Our target is LYR motif-containing protein 2 from birds, possibly just one domain of it: MAASRLPPSTLTLRQFLRRQQVLQLYRRILRALRDVPAEADRRHLQQWAREEFRRNKDATEEDAIRMMITQGHMQLRELQKALKLAKS

Our starting binder is a nanobody: QLQLQESGPGLVKPSETLSLTCTVSGGSVNSILAEWGWIRQPPGKGLEWIGHINYKGNTKYEPSLENRVTISVDTSKNQFSLKLSSVTAADTAVYYCARKFVIIPAIHRGQGTLVTVSS

The two are predicted to dock like this:
């Protein structure tokens, strides 16, 4: 789809689907953070994650969105690993 | 909130051991999500990572320093420390303690303390 045929603020289908992937990743991160045992750490990281999502929720550049998805998967994996190790 | 404060001697003689302590307030060194580390900046040069330790006591050190560095944690005092043995003038630097949280890209670091290696 050629972005030049649309108004600058209009998302393409691909951009919309990528944005939904970013939203899903941040929701998964927030859910995983509920398992953080130290309340102060949990609240700090939840606030950070919400602010990071708010900063990035309206991204429209495909490369920026792809980077957010890659970074979010890495962050979720690191968080899940840390939580699993704490339980063992 | 989180505060990190370096403490230790500002002058160390060559061949002796540089020893620094970082006191943590507003957070816990036993956090499962944090790595606690040391960074230094020699005069006129960039920042150099020295190493870090996590809540289980697992360490990772800069390979060129590995044989001379020990990082440890004292959970009862909420502190972590650096020992760098066999120092030379090349080890003169501003030393910073730091925290890296798992998902946060930015590192929180202390104010820094100058350590001079001199006779």
């Amino acid at each position: 789809m050629a972005a030049s045929r649309l108004p600058p603020s209009t998302l393409t289908l691909r951009q919309f689907l990528r944005r939904q992937q970013v939203l899903q990743l941040y929701r998964r991160i927030l859910r995983a953070l509920r398992d953080v045992p130290a309340e102060a750490d949990r609240r700090h990281l939840q606030q950070w994650a919400r602010e990071e999502f708010r900063r990035n929720k309206d991204a429209t550049e495909e490369d920026a969105i792809r980077m957010m998805i890659t970074q979010g998967h890495m962050q979720l994996r690191e968080l899940q690993k840390a939580l699993k190790l704490a339980k063992s | 909130q989180l505060q990190l404060q370096e403490s230790g001697p500002g002058l160390v003689k060559p061949s002796e051991t540089l020893s620094l302590t970082c006191t943590v307030s507003g957070g816990s060194v036993n956090s499962i999500l944090a790595e606690w580390g040391w960074i230094r900046q020699p005069p006129g040069k960039g920042l150099e990572w020295i190493g870090h330790i996590n809540y289980k006591g697992n360490t990772k050190y800069e390979p060129s320093l590995e044989n001379r560095v020990t990082i440890s944690v004292d959970t009862s005092k909420n502190q972590f420390s650096l020992k760098l043995s066999s120092v030379t003038a090349a080890d003169t630097a501003v030393y910073y303690c730091a925290r890296k949280f798992v998902i946060i890209p930015a590192i929180h670091r202390g104010q820094g303390t100058l350590v001079t290696v001199s006779s």

We number residues sequentially along each chain, without an antibody numbering scheme. Every structure and every change in binding here is a computer prediction, not a measurement.

The site is mostly helical, with a hydrophobic surface that includes the target's Leu45, Trp48 and Leu79, alongside its acidic Asp41 and Glu78. From the binder's CDR1 loop, Ser31 hydrogen-bonds to Asp41, while Ile32 and Leu33 rest on nonpolar side chains. From CDR3, Phe101 through Pro105 lie against the target's helices. We compare each candidate with the best design so far, which we call the parent sequence.

## Candidate 1: p.Leu33Phe

Introducing p.Leu33Phe is predicted to lower binding to the target. In the parent sequence, the binder's Leu33 sits against the target's Val36, Leu45 and Leu79. Phenylalanine is also hydrophobic, but its rigid ring may be too bulky for that space. That is only an inference, because the variant cannot be placed reliably on the target. We keep leucine.

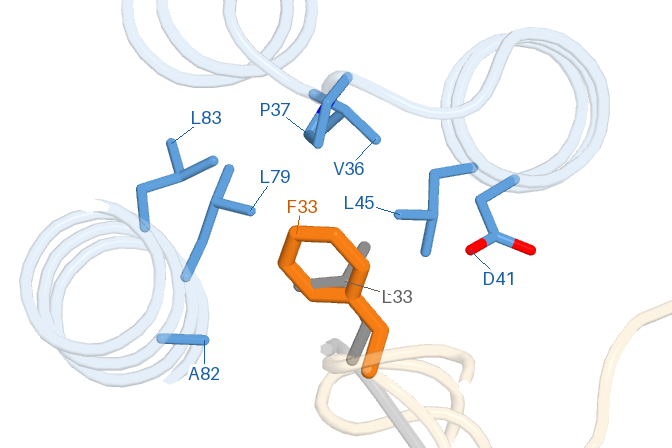
Here is p.Leu33Phe near the target's Val36, Leu45 and Leu79, with the old side chain in gray, the new one in orange and target residues in blue. Each close-up shows one of several predicted models, with close polar atoms joined by dashes; only those that persist from model to model count as bonds in the text.

## Candidate 2: p.Ile32Val/p.Glu35Tyr

For the p.Ile32Val/p.Glu35Tyr variant, predicted affinity rises relative to the parent sequence. Both mutations are in CDR1. Valine is a carbon shorter than isoleucine, yet still reaches the target's Pro37 and Ala86. At position 35, neither glutamate nor tyrosine makes a lasting contact. The contacts therefore don't explain the gain, and we cannot credit either mutation alone. Both go forward.

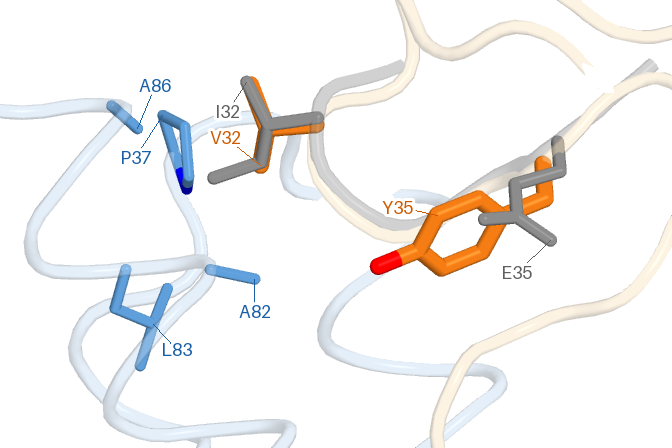
This view shows p.Ile32Val/p.Glu35Tyr with the target's Pro37, Ala82, Leu83 and Ala86.

## Candidate 3: p.Ile103Met

The bottom line on p.Ile103Met is improved predicted binding. In CDR3, Ile103 lies against the target's Leu45, Trp48 and Gln75, and its backbone hydrogen-bonds to Gln75. Methionine keeps all of that and also reaches the target's Ile29 and Leu79, while the binder's Leu33 lets go of Leu79. A longer, unbranched and flexible side chain probably settles further into this hydrophobic surface. Met103 joins the parent sequence.

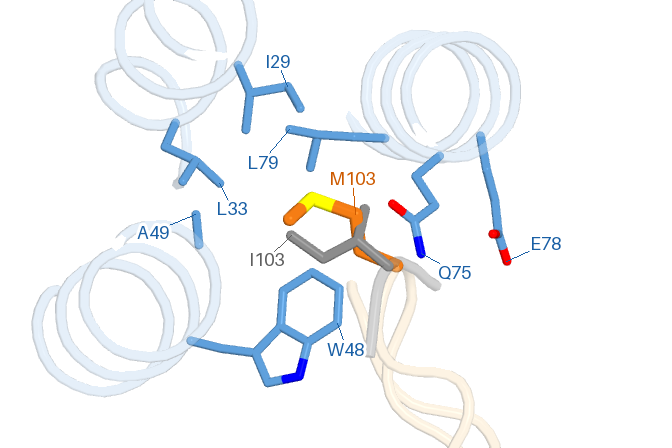
We see p.Ile103Met among the target's Ile29, Trp48, Gln75 and Leu79.

## Candidate 4: p.Val32Trp/p.Pro105His

Introducing p.Val32Trp/p.Pro105His is expected to lower binding sharply. In the parent sequence, Val32 touches the target's Pro37 and Ala86, and Pro105 in CDR3 rests on its Trp48. The variant has no dependable bound arrangement from which to read new contacts. Two compact residues have become larger aromatic ones, so crowding is plausible at either spot, but we cannot say which. Neither mutation is kept.

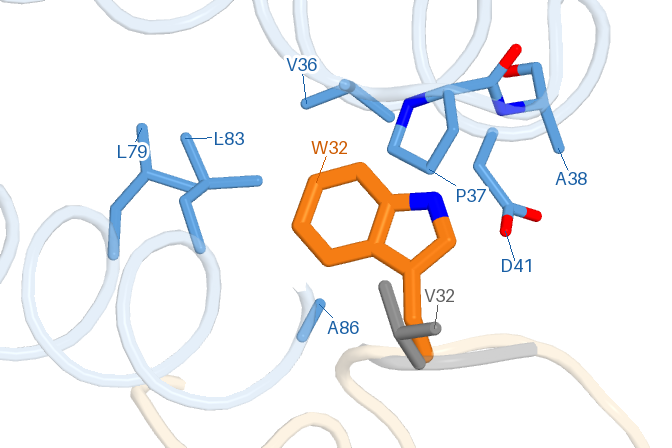
Here p.Val32Trp is laid onto the earlier design's pose, beside the target's Val36, Pro37 and Ala86.

## Candidate 5: p.Lys56Thr

For the p.Lys56Thr variant, computed affinity stays about level. Lys56, in CDR2, hydrogen-bonds to the backbone of the target's Leu85, and the shorter threonine has no steady hold on the target. That bond seems to be worth little, perhaps because water can satisfy the same groups. With nothing gained, lysine stays.

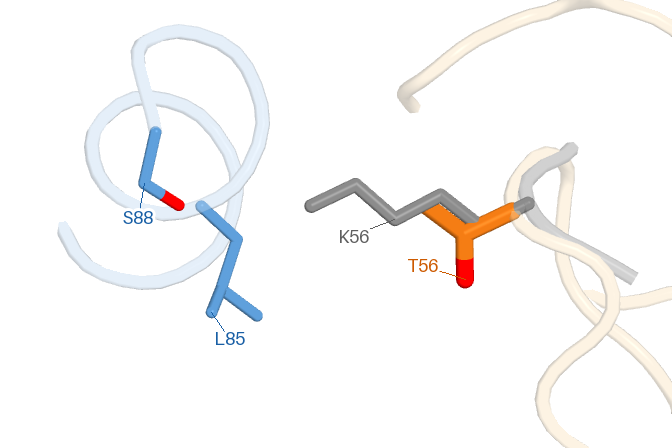
This is p.Lys56Thr with the target's Leu85 and Ser88.

## Candidate 6: p.Ser31Arg/p.Val102Leu

The bottom line on p.Ser31Arg/p.Val102Leu is much poorer predicted binding. Before the change, Ser31 hydrogen-bonds to the target's Asp41, and Val102 in CDR3 fits against its Glu78, Leu79 and Ala82. Afterwards, the binder's placement is too uncertain to interpret. Arginine could in principle pair with aspartate, but it is far longer than serine, and leucine branches differently from valine. Either could spoil a close fit, and we drop both.

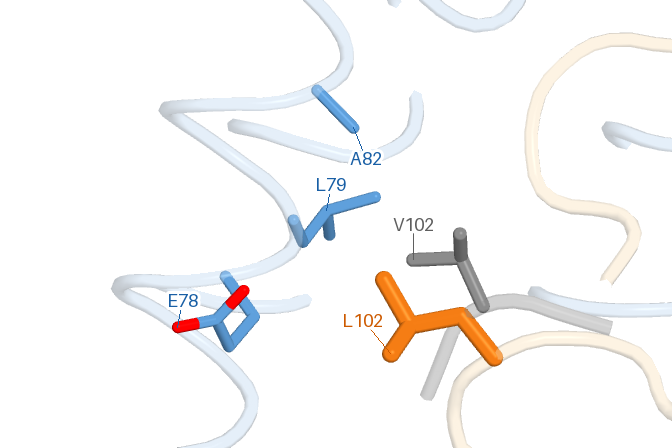
This view shows p.Val102Leu beside the target's Glu78, Leu79 and Ala82.

## Candidate 7: p.Phe101Asn

Introducing p.Phe101Asn is predicted to weaken binding greatly. The ring of Phe101 spreads across the target's Asp41, His44 and Leu45, neighbours on one face of a helix. With asparagine, no convincing complex emerges. A small polar amide presumably cannot replace that broad packing surface, so we keep phenylalanine.

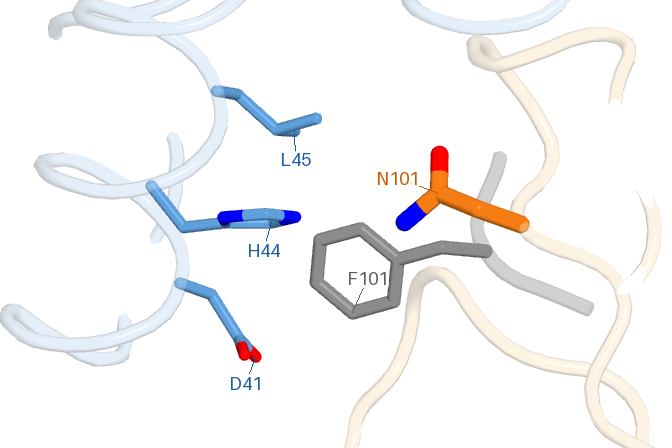
Here is p.Phe101Asn with the target's Asp41, His44 and Leu45.

## Candidate 8: p.Val32Phe/p.Leu33Ile

For the p.Val32Phe/p.Leu33Ile variant, modelled affinity falls. Phe32 keeps valine's contacts with the target's Pro37 and Ala86 and adds Val36, Ala82 and Leu83. Ile33 stays on the target's Leu45 but trades Val36 for Asp41. Notice, though, that the binder shifts, and its Phe101 comes away from Asp41 and Leu45. Extra packing in CDR1 may thus cost more valuable packing in CDR3. We cannot separate the two mutations, and neither goes forward.

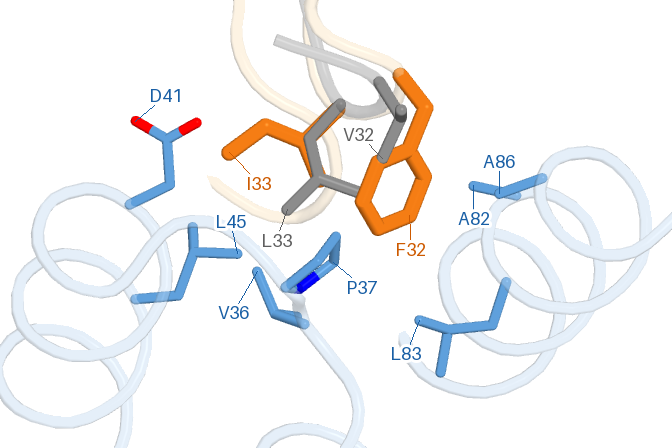
We see p.Val32Phe/p.Leu33Ile among the target's Val36, Pro37, Asp41, Leu45 and Ala86.

## Candidate 9: p.Pro105Ala

The bottom line on p.Pro105Ala is poorer computed binding. Proline's ring lies on the target's Trp48, a commonly favorable pairing, whereas alanine makes no consistent contact. Proline also restricts the backbone, so the mutation may loosen CDR3 as well as remove packing. Pro105 remains.

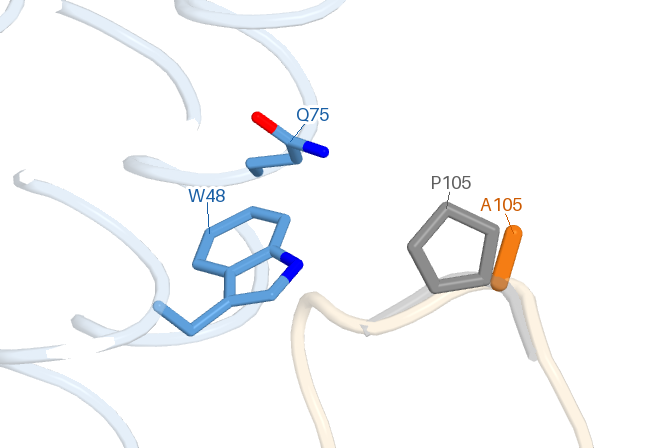
This is p.Pro105Ala near the target's Trp48 and Gln75.

## Candidate 10: p.Leu33Val

Introducing p.Leu33Val is predicted to raise binding. By now the binder's Leu33 touches the target's Val36 and Leu45. Valine keeps both and also packs against Asp41. A shorter side chain may let CDR1 sit more snugly, which would fit the loss we saw with phenylalanine here. Isoleucine also reached Asp41, but it lost Val36 and came with a second mutation. Val33 enters the parent sequence.

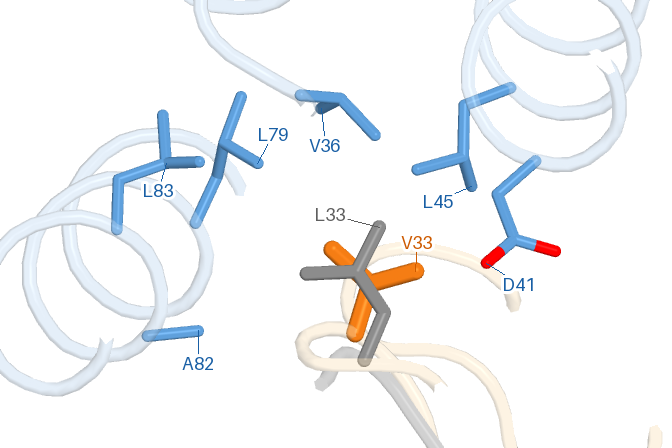
Here is p.Leu33Val with the target's Val36, Asp41 and Leu45.

## Candidate 11: p.Tyr55Asn

For the p.Tyr55Asn variant, expected affinity holds roughly level. Tyr55 in CDR2 leans on the target's Ala86 and hydrogen-bonds to its backbone. Asparagine does neither, and the binder's Lys56 also stops packing against the target's Leu85. As with p.Lys56Thr, CDR2 contacts disappear at little apparent cost, suggesting that this loop plays a minor part. Tyrosine stays.

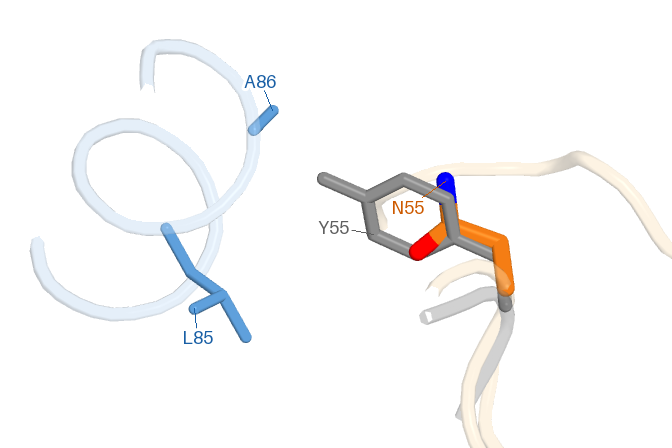
This view shows p.Tyr55Asn beside the target's Leu85 and Ala86.

## Candidate 12: p.Val102Gln

The bottom line on p.Val102Gln is far poorer modelled binding. Val102 contacts the target's Glu78 and Leu79, but glutamine retains only Glu78. Next door, the binder's Met103 loses its packing on Leu79 and its backbone hydrogen bond to Glu78. A new contact between the binder's Ile104 and the target's His44 evidently doesn't compensate. The longer, polar side chain seems to unseat its neighbour, and we keep valine.

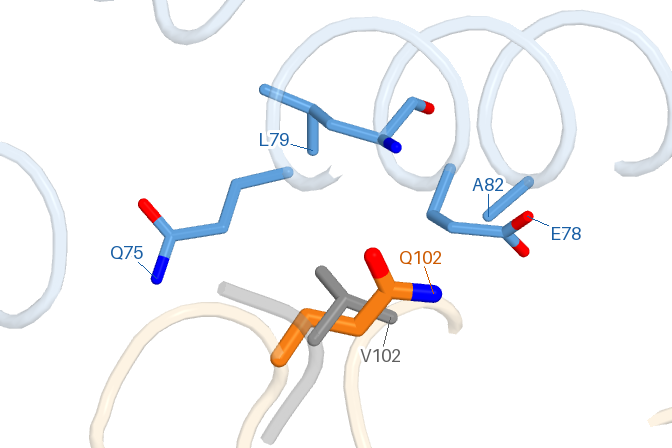
We see p.Val102Gln with the target's Gln75, Glu78, Leu79 and Ala82.

## Candidate 13: p.Val102Tyr

Introducing p.Val102Tyr is expected to cut binding severely. Tyrosine touches the target's Glu78 and Leu79, as valine does, and even adds Ala82. Yet the backbone of the binder's Met103 again loses its hydrogen bond to Glu78. The likely lesson is that compact valine lets this stretch of backbone approach the helix in a way that larger side chains do not. Val102 stays.

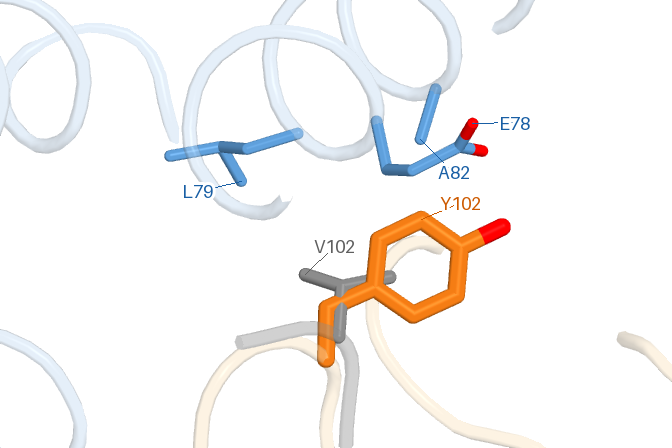
This is p.Val102Tyr against the target's Glu78, Leu79 and Ala82.

## Candidate 14: p.Tyr35Trp

For the p.Tyr35Trp variant, predicted affinity is about that of the parent sequence. Tyr35 only grazes the target's Glu78, and tryptophan finds no stable contact. The binder's Tyr55 also stops packing on the target's Ala86. Position 35 appears too peripheral for a larger ring to help, so we keep tyrosine.

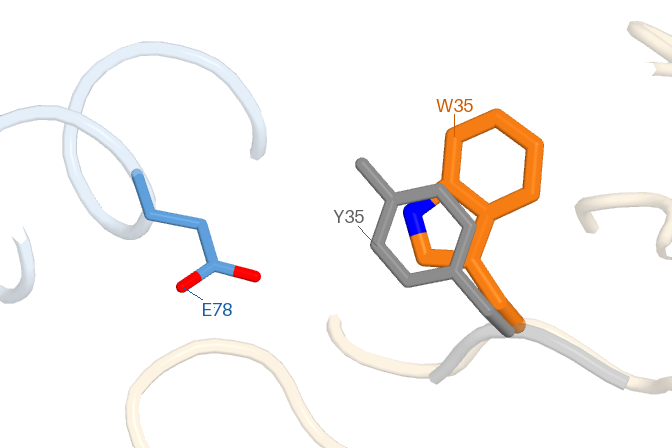
Here is p.Tyr35Trp with the target's Glu78.

## Candidate 15: p.Phe101Tyr

The bottom line on p.Phe101Tyr is that computed binding is essentially unaffected. Tyrosine preserves the ring's packing on the target's Asp41, His44 and Leu45 and adds a hydrogen bond to Asp41, while the binder's Tyr55 loses its packing on Ala86. The new bond may only repay the cost of shedding water. Taken with the asparagine result, this suggests that the ring is what matters. Phenylalanine remains.

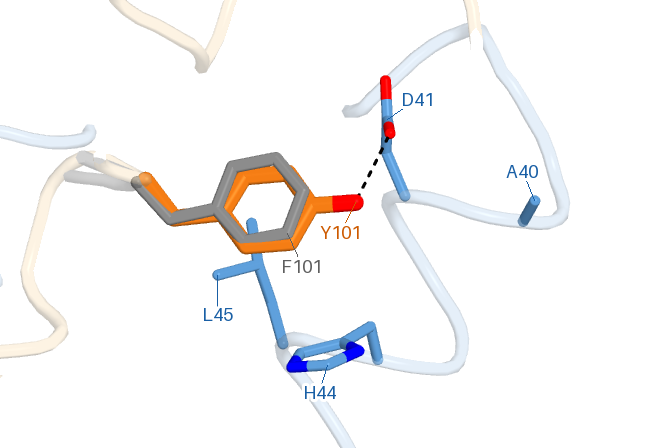
This view shows p.Phe101Tyr beside the target's Asp41, His44 and Leu45.

## Candidate 16: p.Tyr35Lys

Introducing p.Tyr35Lys is predicted to leave binding about the same. You might imagine a salt bridge with the target's Glu78, which tyrosine just brushes, but lysine forms no lasting contact. That again suggests a tolerant position at the margin of the interface. The parent sequence is unchanged.

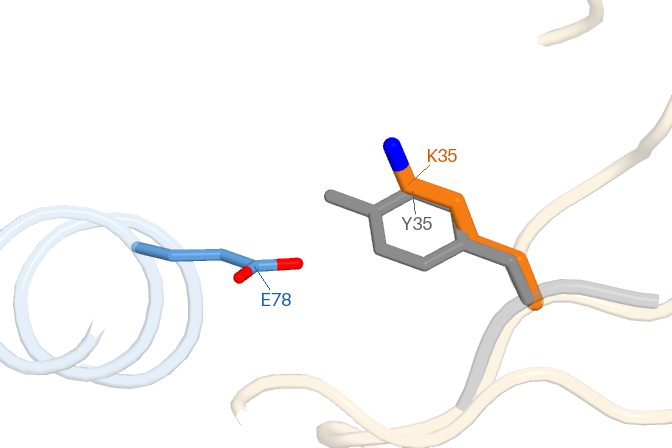
We see p.Tyr35Lys with the target's Glu78.

## The resulting design

Our best design overall carries p.Ile32Val/p.Leu33Val/p.Glu35Tyr/p.Ile103Met: QLQLQESGPGLVKPSETLSLTCTVSGGSVNSVVAYWGWIRQPPGKGLEWIGHINYKGNTKYEPSLENRVTISVDTSKNQFSLKLSSVTAADTAVYYCARKFVMIPAIHRGQGTLVTVSS

Its predicted binding is far better than that of the starting nanobody, although confidence in the modelled interface is only moderate.

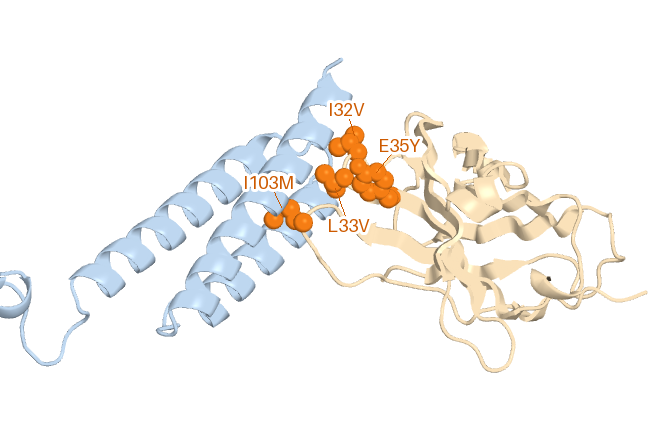
Here is the whole final complex, with the target in pale blue, the binder in pale orange and the side chains that differ from the start as orange spheres.

So what does this target want from a binder? The predictions favor a closely fitted, hydrophobic CDR3. Position 101 does best with an aromatic ring, phenylalanine or tyrosine, across the target's Asp41, His44 and Leu45. Position 102 favors compact valine, which appears to preserve the neighbouring backbone bond to the target's Glu78. At 103, flexible methionine reaches the target's Ile29 and Leu79, and at 105, proline rests on its Trp48. The binder's Ile104 also packs on Leu45 and Trp48, though we have no alternative to compare it with.

In CDR1, the predictions favor small hydrophobic side chains. The evidence for valine is direct at 33 and less certain at 32, which changes only alongside other positions. The same caution applies to Ser31 and its bond to the target's Asp41. Binder positions 55 and 56 tolerate the mutations tried, and tyrosine, tryptophan and lysine do about equally well at 35.

The predictions argue against extra bulk at 33 or 102, a small polar residue at 101, and giving up the proline at 105. Above all, they favor preserving the fit of CDR3, since added contacts do not pay off here when that loop loses its hold on the helices.